Scientist: The target is a DUF1844 domain-containing protein from unclassified Candidatus Omnitrophota: MNYISGLAYQAMVFLGEIPNPVTNTSEKNLEQAKFAIETLILLQEKTKGNLTQKESDVLNTAAYELQMKFVEISSSRREPAGPGEPNGQKETV

The starting design is an 89-residue minibinder: SNSFYRFFKYVILEQAESAVKALIKSLKAQGKTDAEIEAAVKKLAGNFKNAVDVFAAKQGGKVTDAQVKDLKKQIDDLAKKLFKELISQ

Computed backbone of the complex, before any changes:
Amino acid sequence: MNYISGLAYQAMVFLGEIPNPVTNTSEKNLEQAKFAIETLILLQEKTKGNLTQKESDVLNTAAYELQMKFVEISSSRREPAGPGEPNGQKETV
Amino acid sequence: SNSFYRFFKYVILEQAESAVKALIKSLKAQGKTDAEIEAAVKKLAGNFKNAVDVFAAKQGGKVTDAQVKDLKKQIDDLAKKLFKELISQ
Repeated sequence: MNYISGLAYQAMVFLGEIPNPVTNTSEKNLEQAKFAIETLILLQEKTKGNLTQKESDVLNTAAYELQMKFVEISSSRREPAGPGEPNGQKETV
Repeated sequence: SNSFYRFFKYVILEQAESAVKALIKSLKAQGKTDAEIEAAVKKLAGNFKNAVDVFAAKQGGKVTDAQVKDLKKQIDDLAKKLFKELISQ
């Protein structure tokens, strides 16, 4: 349980969703977030049928929700506003 | 939406419990006074409560002020409970 929630916690910190509460610092790093999430997904496969219901629920929720959040953050990275164009759409160059 | 907040709440409370326990154990081993340990525990709990604020702000209004207040209270209660339990061991 602590290992799975620890990975999920680290993924959230590296996604920039929360600061690291122990150091009280922002540690956003999408590569490290990706590795933590991929580790959770690997654990889903390697532990099939070997987890308690609670462990399985936490692992499955973590893998799914954090993967979805990673995609959202990666596809909505901050982009510069188009010069002299006040449209507010995200598809500016 | 609510499922991501419920997941976050579970994870943050588990990590707060683990971190507060580790902090108390470490500071007792260093010979810190009960007052020093209590102050450190309150500071660490404050860091976790700040993380709740940051999380909620990034959810685009999908986390209510009531949910934030409730989770912050649970973090405080957890930290107080752990301090009382572990300082007397």

Where do they meet?

Colleague: Binder helix 1 lies against target helices bearing Tyr9, Met12, Ala62 and Glu65, while helix 2 covers the target loop around Ile18, Pro19 and Pro21. Each effect comes from comparing predicted interfaces, so structures and outcomes alike are computed, not measured.

Scientist: With that design as the parent, what does changing binder tyrosine 10 to methionine do?

Colleague: Predicted binding stays about level. This helix 1 tyrosine touches target Met1, Lys54 and Val58, whereas methionine keeps only Val58, and binder Gln15 loses its hydrogen bond to target Ser5. Those contacts seem dispensable, but only an improvement replaces the parent.

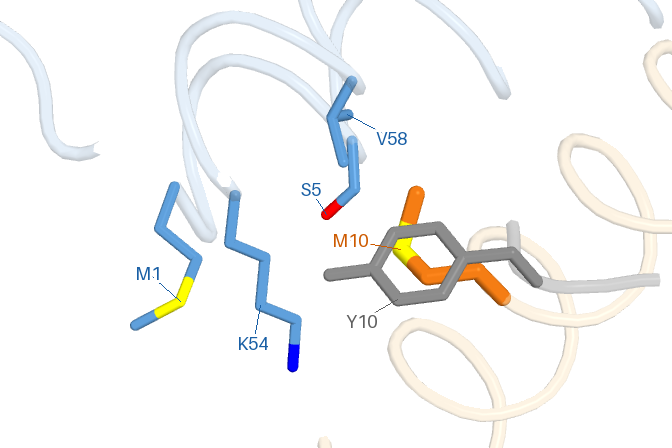
Tyrosine 10 to methionine, with the old side chain gray, the new orange, and target Met1, Ser5, Lys54 and Val58 blue. Dashes in these pictures mark polar contacts in a single prediction; the text follows the consensus of the predictions, so the two can differ.

Scientist: And asparagine 47 to serine, in helix 2?

Colleague: No real shift in binding is predicted. Serine gives up contact with target Asn24 but still touches Pro21 and hydrogen-bonds to its backbone, which may be enough.

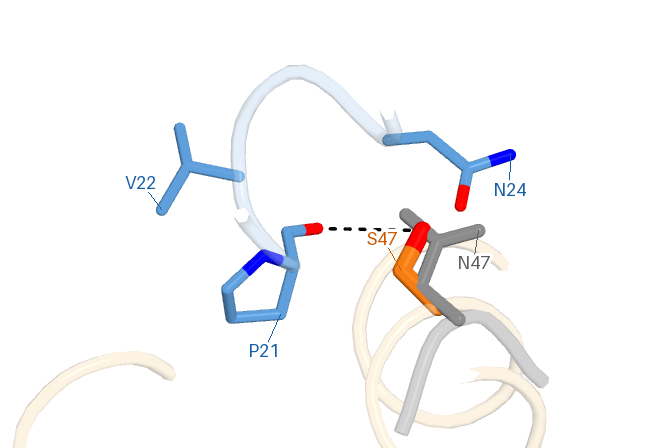
Asparagine 47 to serine, beside target Pro21, Val22 and Asn24.

Scientist: What about glutamine 15 to glutamate, in helix 1?

Colleague: It is predicted to leave binding much the same. Glutamate stays against target Tyr9 without the hydrogen bond to Ser5, again suggesting that bond matters little.

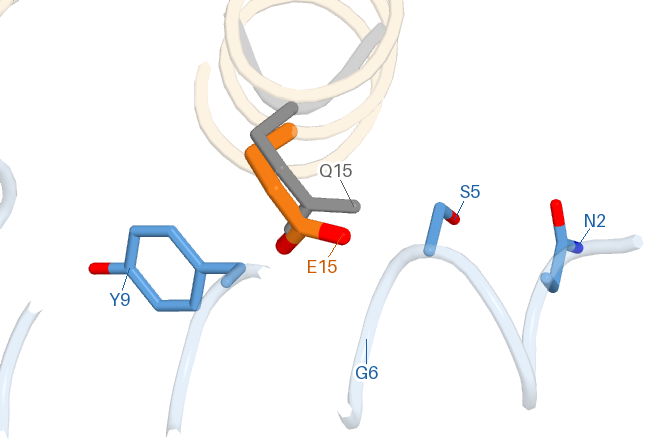
Glutamine 15 to glutamate, near target Ser5 and Tyr9.

Scientist: Valine 54 to asparagine, in helix 2?

Colleague: Modelled binding hardly moves. Both side chains rest on target Pro19, so a polar residue seems tolerated here, although binder Phe55 loses contact with target Ile18.

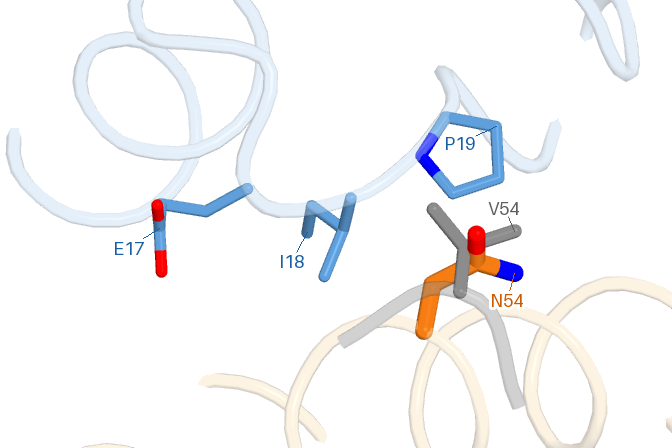
Valine 54 to asparagine, with target Glu17, Ile18 and Pro19.

Scientist: How does glutamine 59 to tyrosine fare, in the binder's loop?

Colleague: The change is about neutral for predicted binding. Tyrosine preserves the hydrogen bond to target Glu17 and also leans on Lys69, an extra contact with no evident benefit.

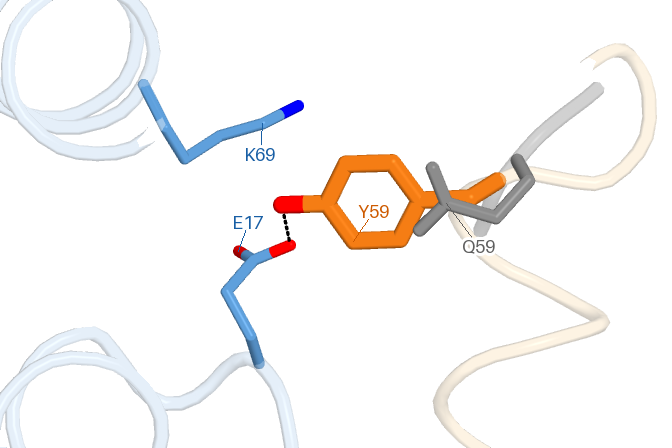
Glutamine 59 to tyrosine near target Glu17 and Lys69, with the old binder overlaid on the new pose.

Scientist: Valine 11 to leucine, in helix 1?

Colleague: That is predicted to boost binding, and this design becomes the parent. Valine touches target Tyr9 and Met12, while leucine meets Ser5, Ala8 and Tyr9. Binder Phe4 also gains contact with target Met12, and binder Ile12 with target Tyr9. The longer hydrophobic side chain probably fills the space beside the small serine and alanine better.

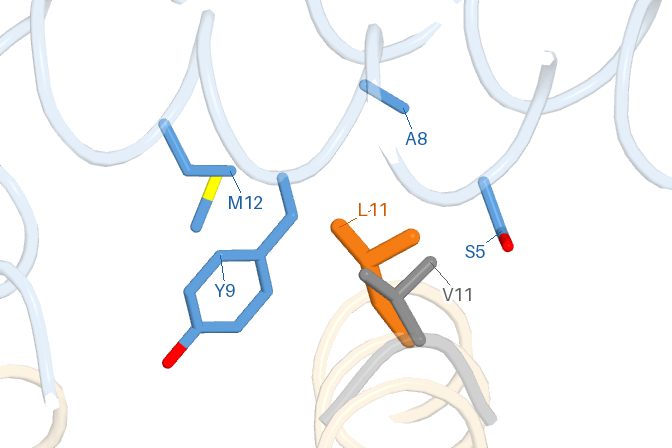
Valine 11 to leucine, among target Ser5, Ala8, Tyr9 and Met12.

Scientist: What of phenylalanine 48 to tyrosine, in helix 2?

Colleague: Binding is expected to hold steady. Either ring lies against target Pro21, and the added hydroxyl appears to contribute little.

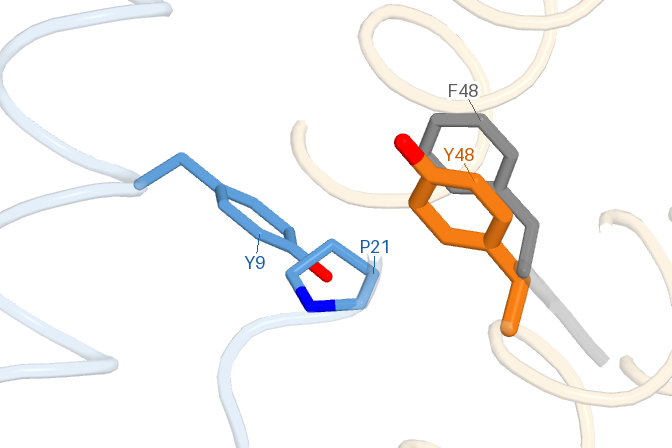
Phenylalanine 48 to tyrosine, with target Tyr9 and Pro21.

Scientist: And phenylalanine 7 to tyrosine, in helix 1?

Colleague: This is predicted to diminish binding sharply. Phenylalanine sits against target Thr61, Ala62, Glu65 and Leu66. Tyrosine instead meets Val58 and Thr61, and binder Leu11 loses target Tyr9. A hydroxyl is costly to bury without a partner, which may push the ring out of place.

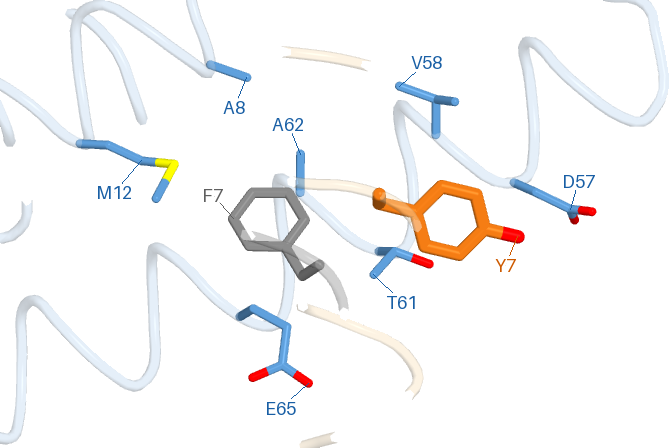
Phenylalanine 7 to tyrosine, near target Val58, Thr61, Ala62 and Glu65.

Scientist: Glutamate 14 to phenylalanine, further along that helix?

Colleague: The prediction is diminished binding. Glutamate only grazes target Asn2, Ser5 and Lys54, while phenylalanine presses against Met1, Asn2 and Ser5. The added contact doesn't explain the loss.

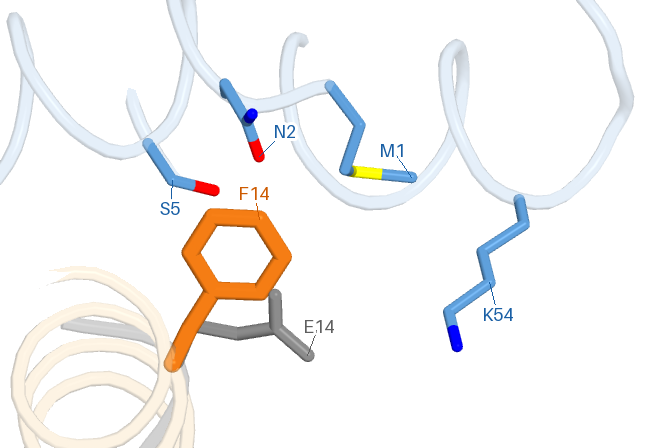
Glutamate 14 to phenylalanine, with target Met1, Asn2, Ser5 and Lys54.

Scientist: What about serine 3 to alanine in helix 1, together with phenylalanine 48 to valine?

Colleague: The pair is predicted to diminish binding greatly. Alanine cannot make serine's hydrogen bond to target Glu65, and valine scarcely reaches Pro21, where the ring rests in the parent. Binder Ala51 also loses target Ile18, though binder Glu14 gains a hydrogen bond to target Ser5. Either change, or both, could be responsible.

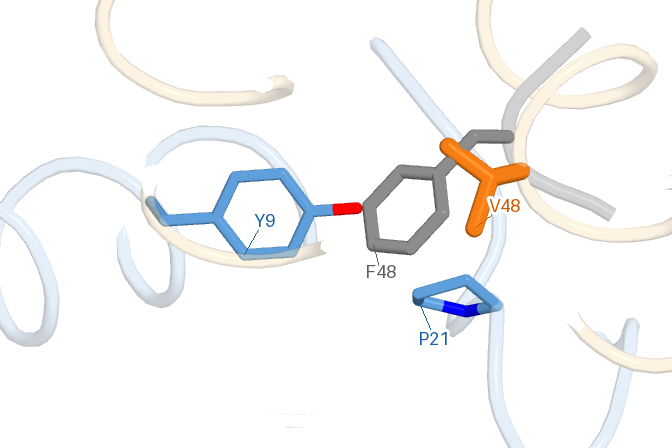
Phenylalanine 48 to valine, beside target Tyr9 and Pro21.

Scientist: And phenylalanine 4 to tryptophan with phenylalanine 7 to tyrosine, both in helix 1?

Colleague: Together they diminish predicted binding. Tryptophan keeps target Met12 and Glu65 but trades Lys69 for Leu66, while tyrosine shifts toward Asp57 and Val58, keeping only Thr61. The hydrogen bonds from binder Ser3 and Gln59 to the target disappear, though binder Glu14 gains one. The drop is smaller than with the tyrosine alone, so tryptophan may partly compensate.

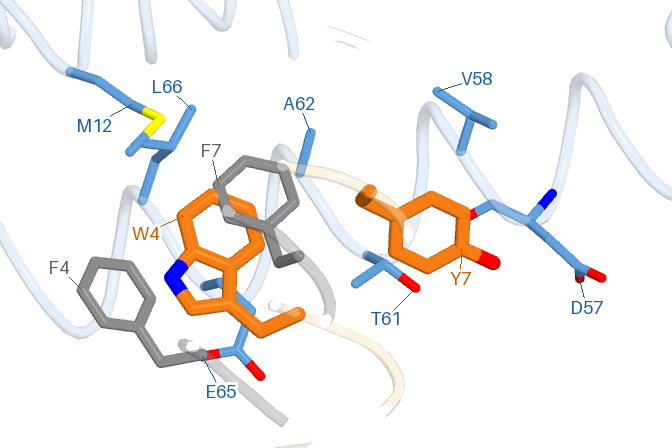
Phenylalanine 4 to tryptophan and phenylalanine 7 to tyrosine, near target Met12, Asp57, Thr61, Glu65 and Leu66.

Scientist: What does phenylalanine 4 to tyrosine do?

Colleague: A boost in binding is predicted, and the change joins Leu11 in the parent. The ring keeps its contacts with target Met12, Glu65 and Lys69, and adds a hydrogen bond to Glu17. That carboxylate is a natural partner for a hydroxyl, which probably explains the gain.

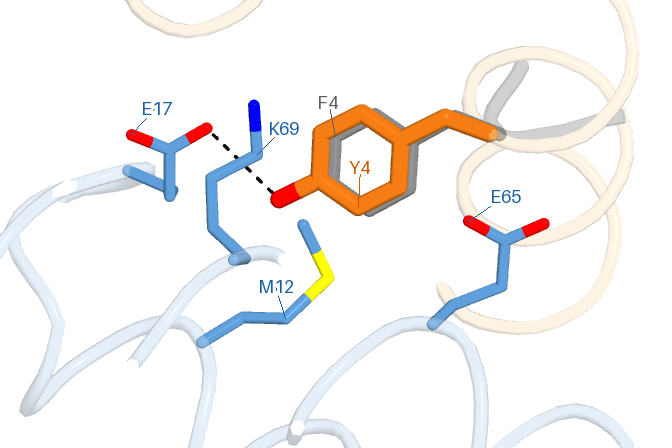
Phenylalanine 4 to tyrosine, among target Met12, Glu17, Glu65 and Lys69.

Scientist: How about phenylalanine 7 to leucine with isoleucine 12 to alanine, in the same helix?

Colleague: This design is predicted to boost binding, so both changes enter the parent. Leucine retains target Thr61, Ala62 and Glu65 but lets go of Leu66. Alanine largely withdraws from target Tyr9, which binder Phe8 now touches. Smaller side chains may let the helix settle better, but neither change can be credited alone.

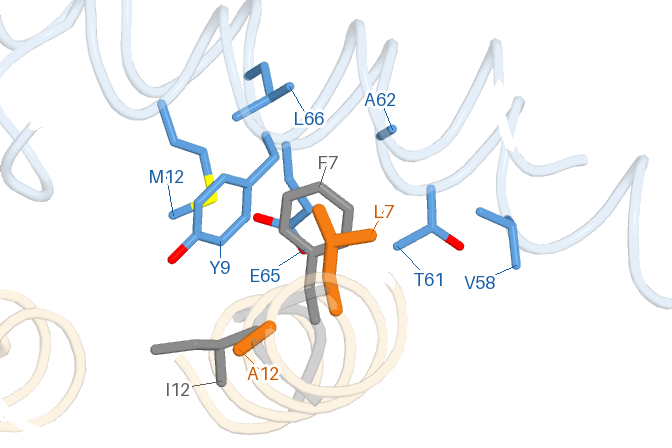
Phenylalanine 7 to leucine and isoleucine 12 to alanine, with target Tyr9, Thr61, Ala62, Glu65 and Leu66.

Scientist: What does glutamine 15 to glutamate do in this parent?

Colleague: Once more, predicted binding is essentially unchanged. Both residues touch target Tyr9, so the charge seems unimportant. Binder Tyr10 picks up target Met1, while binder Phe8 loses target Tyr9.

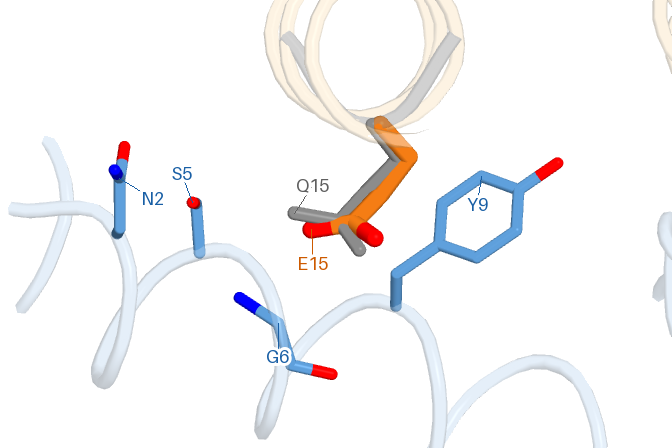
Glutamine 15 to glutamate, beside target Asn2, Ser5, Gly6 and Tyr9.

Scientist: Glutamine 59 to asparagine?

Colleague: It makes little difference to modelled binding. In this parent glutamine just brushes target Glu17, whereas asparagine hydrogen-bonds to Glu17 and Lys69. Such bonds from a loop may merely replace bonds to water.

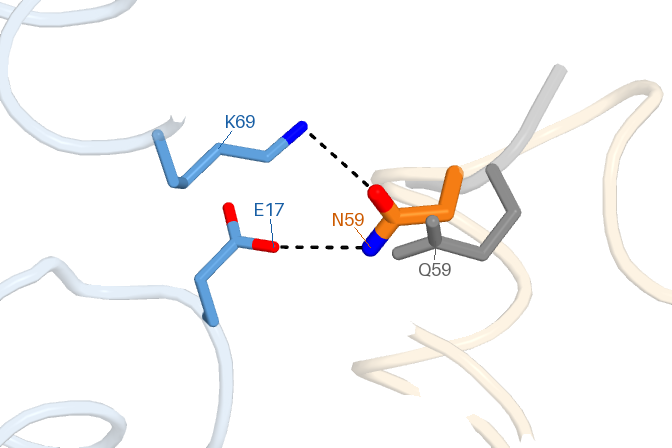
Glutamine 59 to asparagine, with target Glu17 and Lys69.

Scientist: And leucine 7 to alanine?

Colleague: That is predicted to diminish binding. Alanine keeps target Thr61 but loses Ala62 and Glu65, and binder Leu11 swaps target Tyr9 for Val58. A methyl group is probably too small to fill this space.

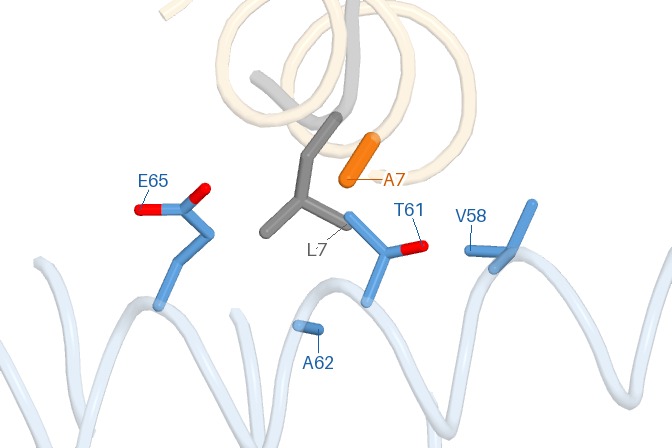
Leucine 7 to alanine, near target Val58, Thr61, Ala62 and Glu65.

Scientist: What about tyrosine 4 to lysine?

Colleague: Predicted binding diminishes steeply. Lysine still lies against target Glu65 but forfeits the packing with Met12 and Lys69 and the hydrogen bond to Glu17. Its positive charge sits close to target Lys69, so repulsion likely compounds the loss of the ring. Binder Phe8 and Leu11 also come away from target Tyr9.

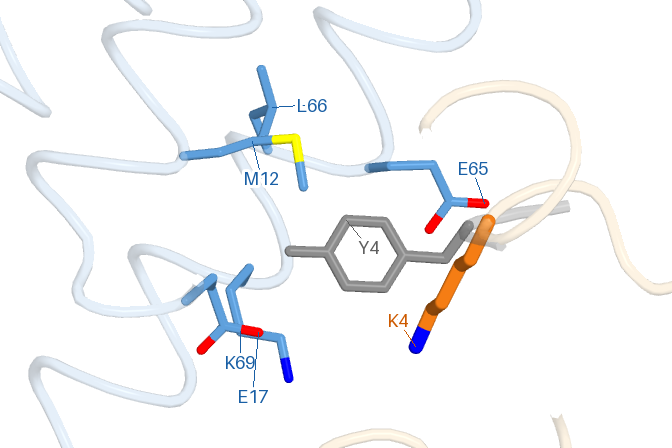
Tyrosine 4 to lysine, among target Met12, Glu17, Glu65 and Lys69.

Scientist: Glutamate 14 to valine, together with glutamine 15 to serine?

Colleague: Binding is predicted to stay roughly where it is. Valine rests on target Ser5, which glutamate only skims, and serine maintains the contact with target Tyr9. This stretch of helix seems to accept smaller residues.

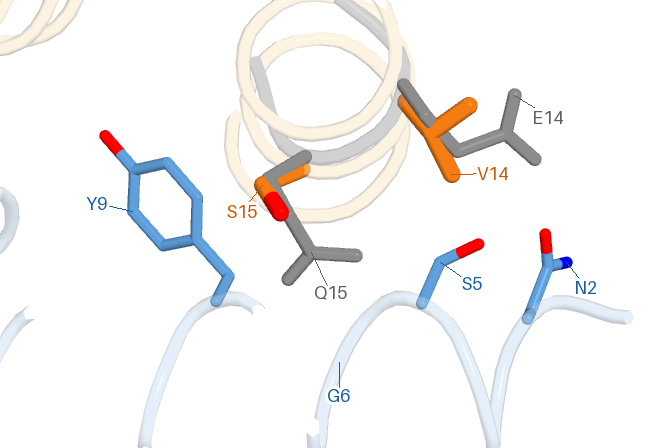
Glutamate 14 to valine and glutamine 15 to serine, with target Asn2, Ser5 and Tyr9.

Scientist: And leucine 7 to tyrosine?

Colleague: The change is predicted to diminish binding severely. Tyrosine holds on to target Thr61 and Ala62 but loses Glu65, and binder Phe8 parts from target Tyr9. As in the earlier designs with tyrosine here, a long ring with a polar tip seems a poor fit.

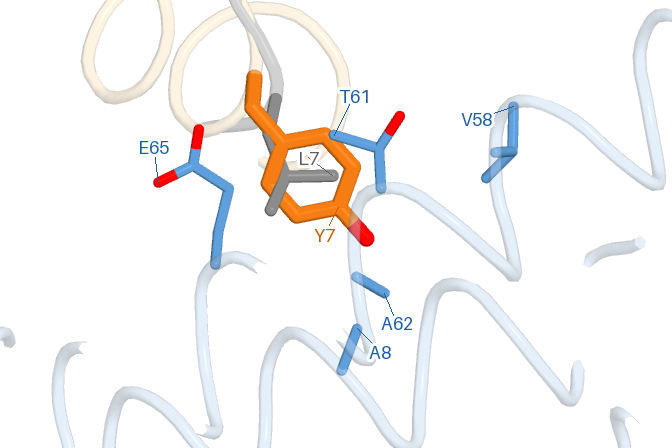
Leucine 7 to tyrosine, beside target Ala8, Thr61, Ala62 and Glu65.

Scientist: Which design comes out best overall?

Colleague: The one combining phenylalanine 4 to tyrosine, phenylalanine 7 to leucine, valine 11 to leucine and isoleucine 12 to alanine. Together these are predicted to boost binding greatly over the start, and the interface is modelled with confidence.

Its sequence is: SNSYYRLFKYLALEQAESAVKALIKSLKAQGKTDAEIEAAVKKLAGNFKNAVDVFAAKQGGKVTDAQVKDLKKQIDDLAKKLFKELISQ

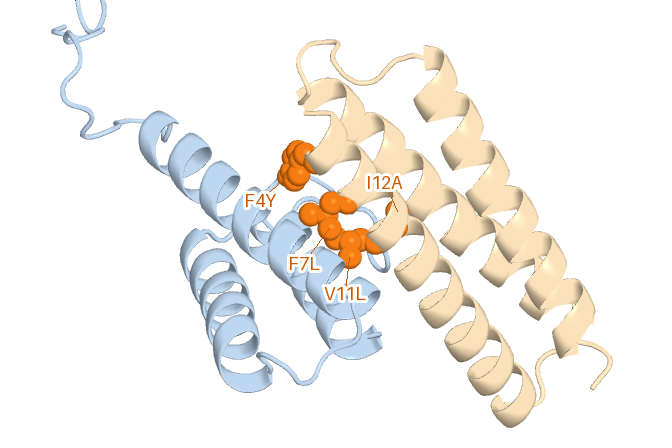
The whole final complex, with the target pale blue, the binder pale orange and side chains that differ from the start as orange spheres.

Scientist: So what does this target want from a binder?

Colleague: The predictions favor well-fitted side chains at binder positions 4, 7 and 11. Position 4 does best with tyrosine, which lies on target Met12, Glu65 and Lys69 while hydrogen-bonding to Glu17. Position 7 suits a fairly large, nonpolar side chain against target Thr61 and Ala62, and the best design pairs leucine there with alanine at 12. Position 11 prefers leucine to valine beside target Ala8 and Tyr9.

They also favor keeping binder Ser3 for target Glu65 and an aromatic ring at binder position 48 for target Pro21, although those two are only ever removed together. Binder positions 10, 15, 47, 54 and 59 tolerate the changes tried, and extra contacts at 59 bring no clear gain. What they disfavor in the binder is lysine at 4, tyrosine or alanine at 7, and phenylalanine at 14.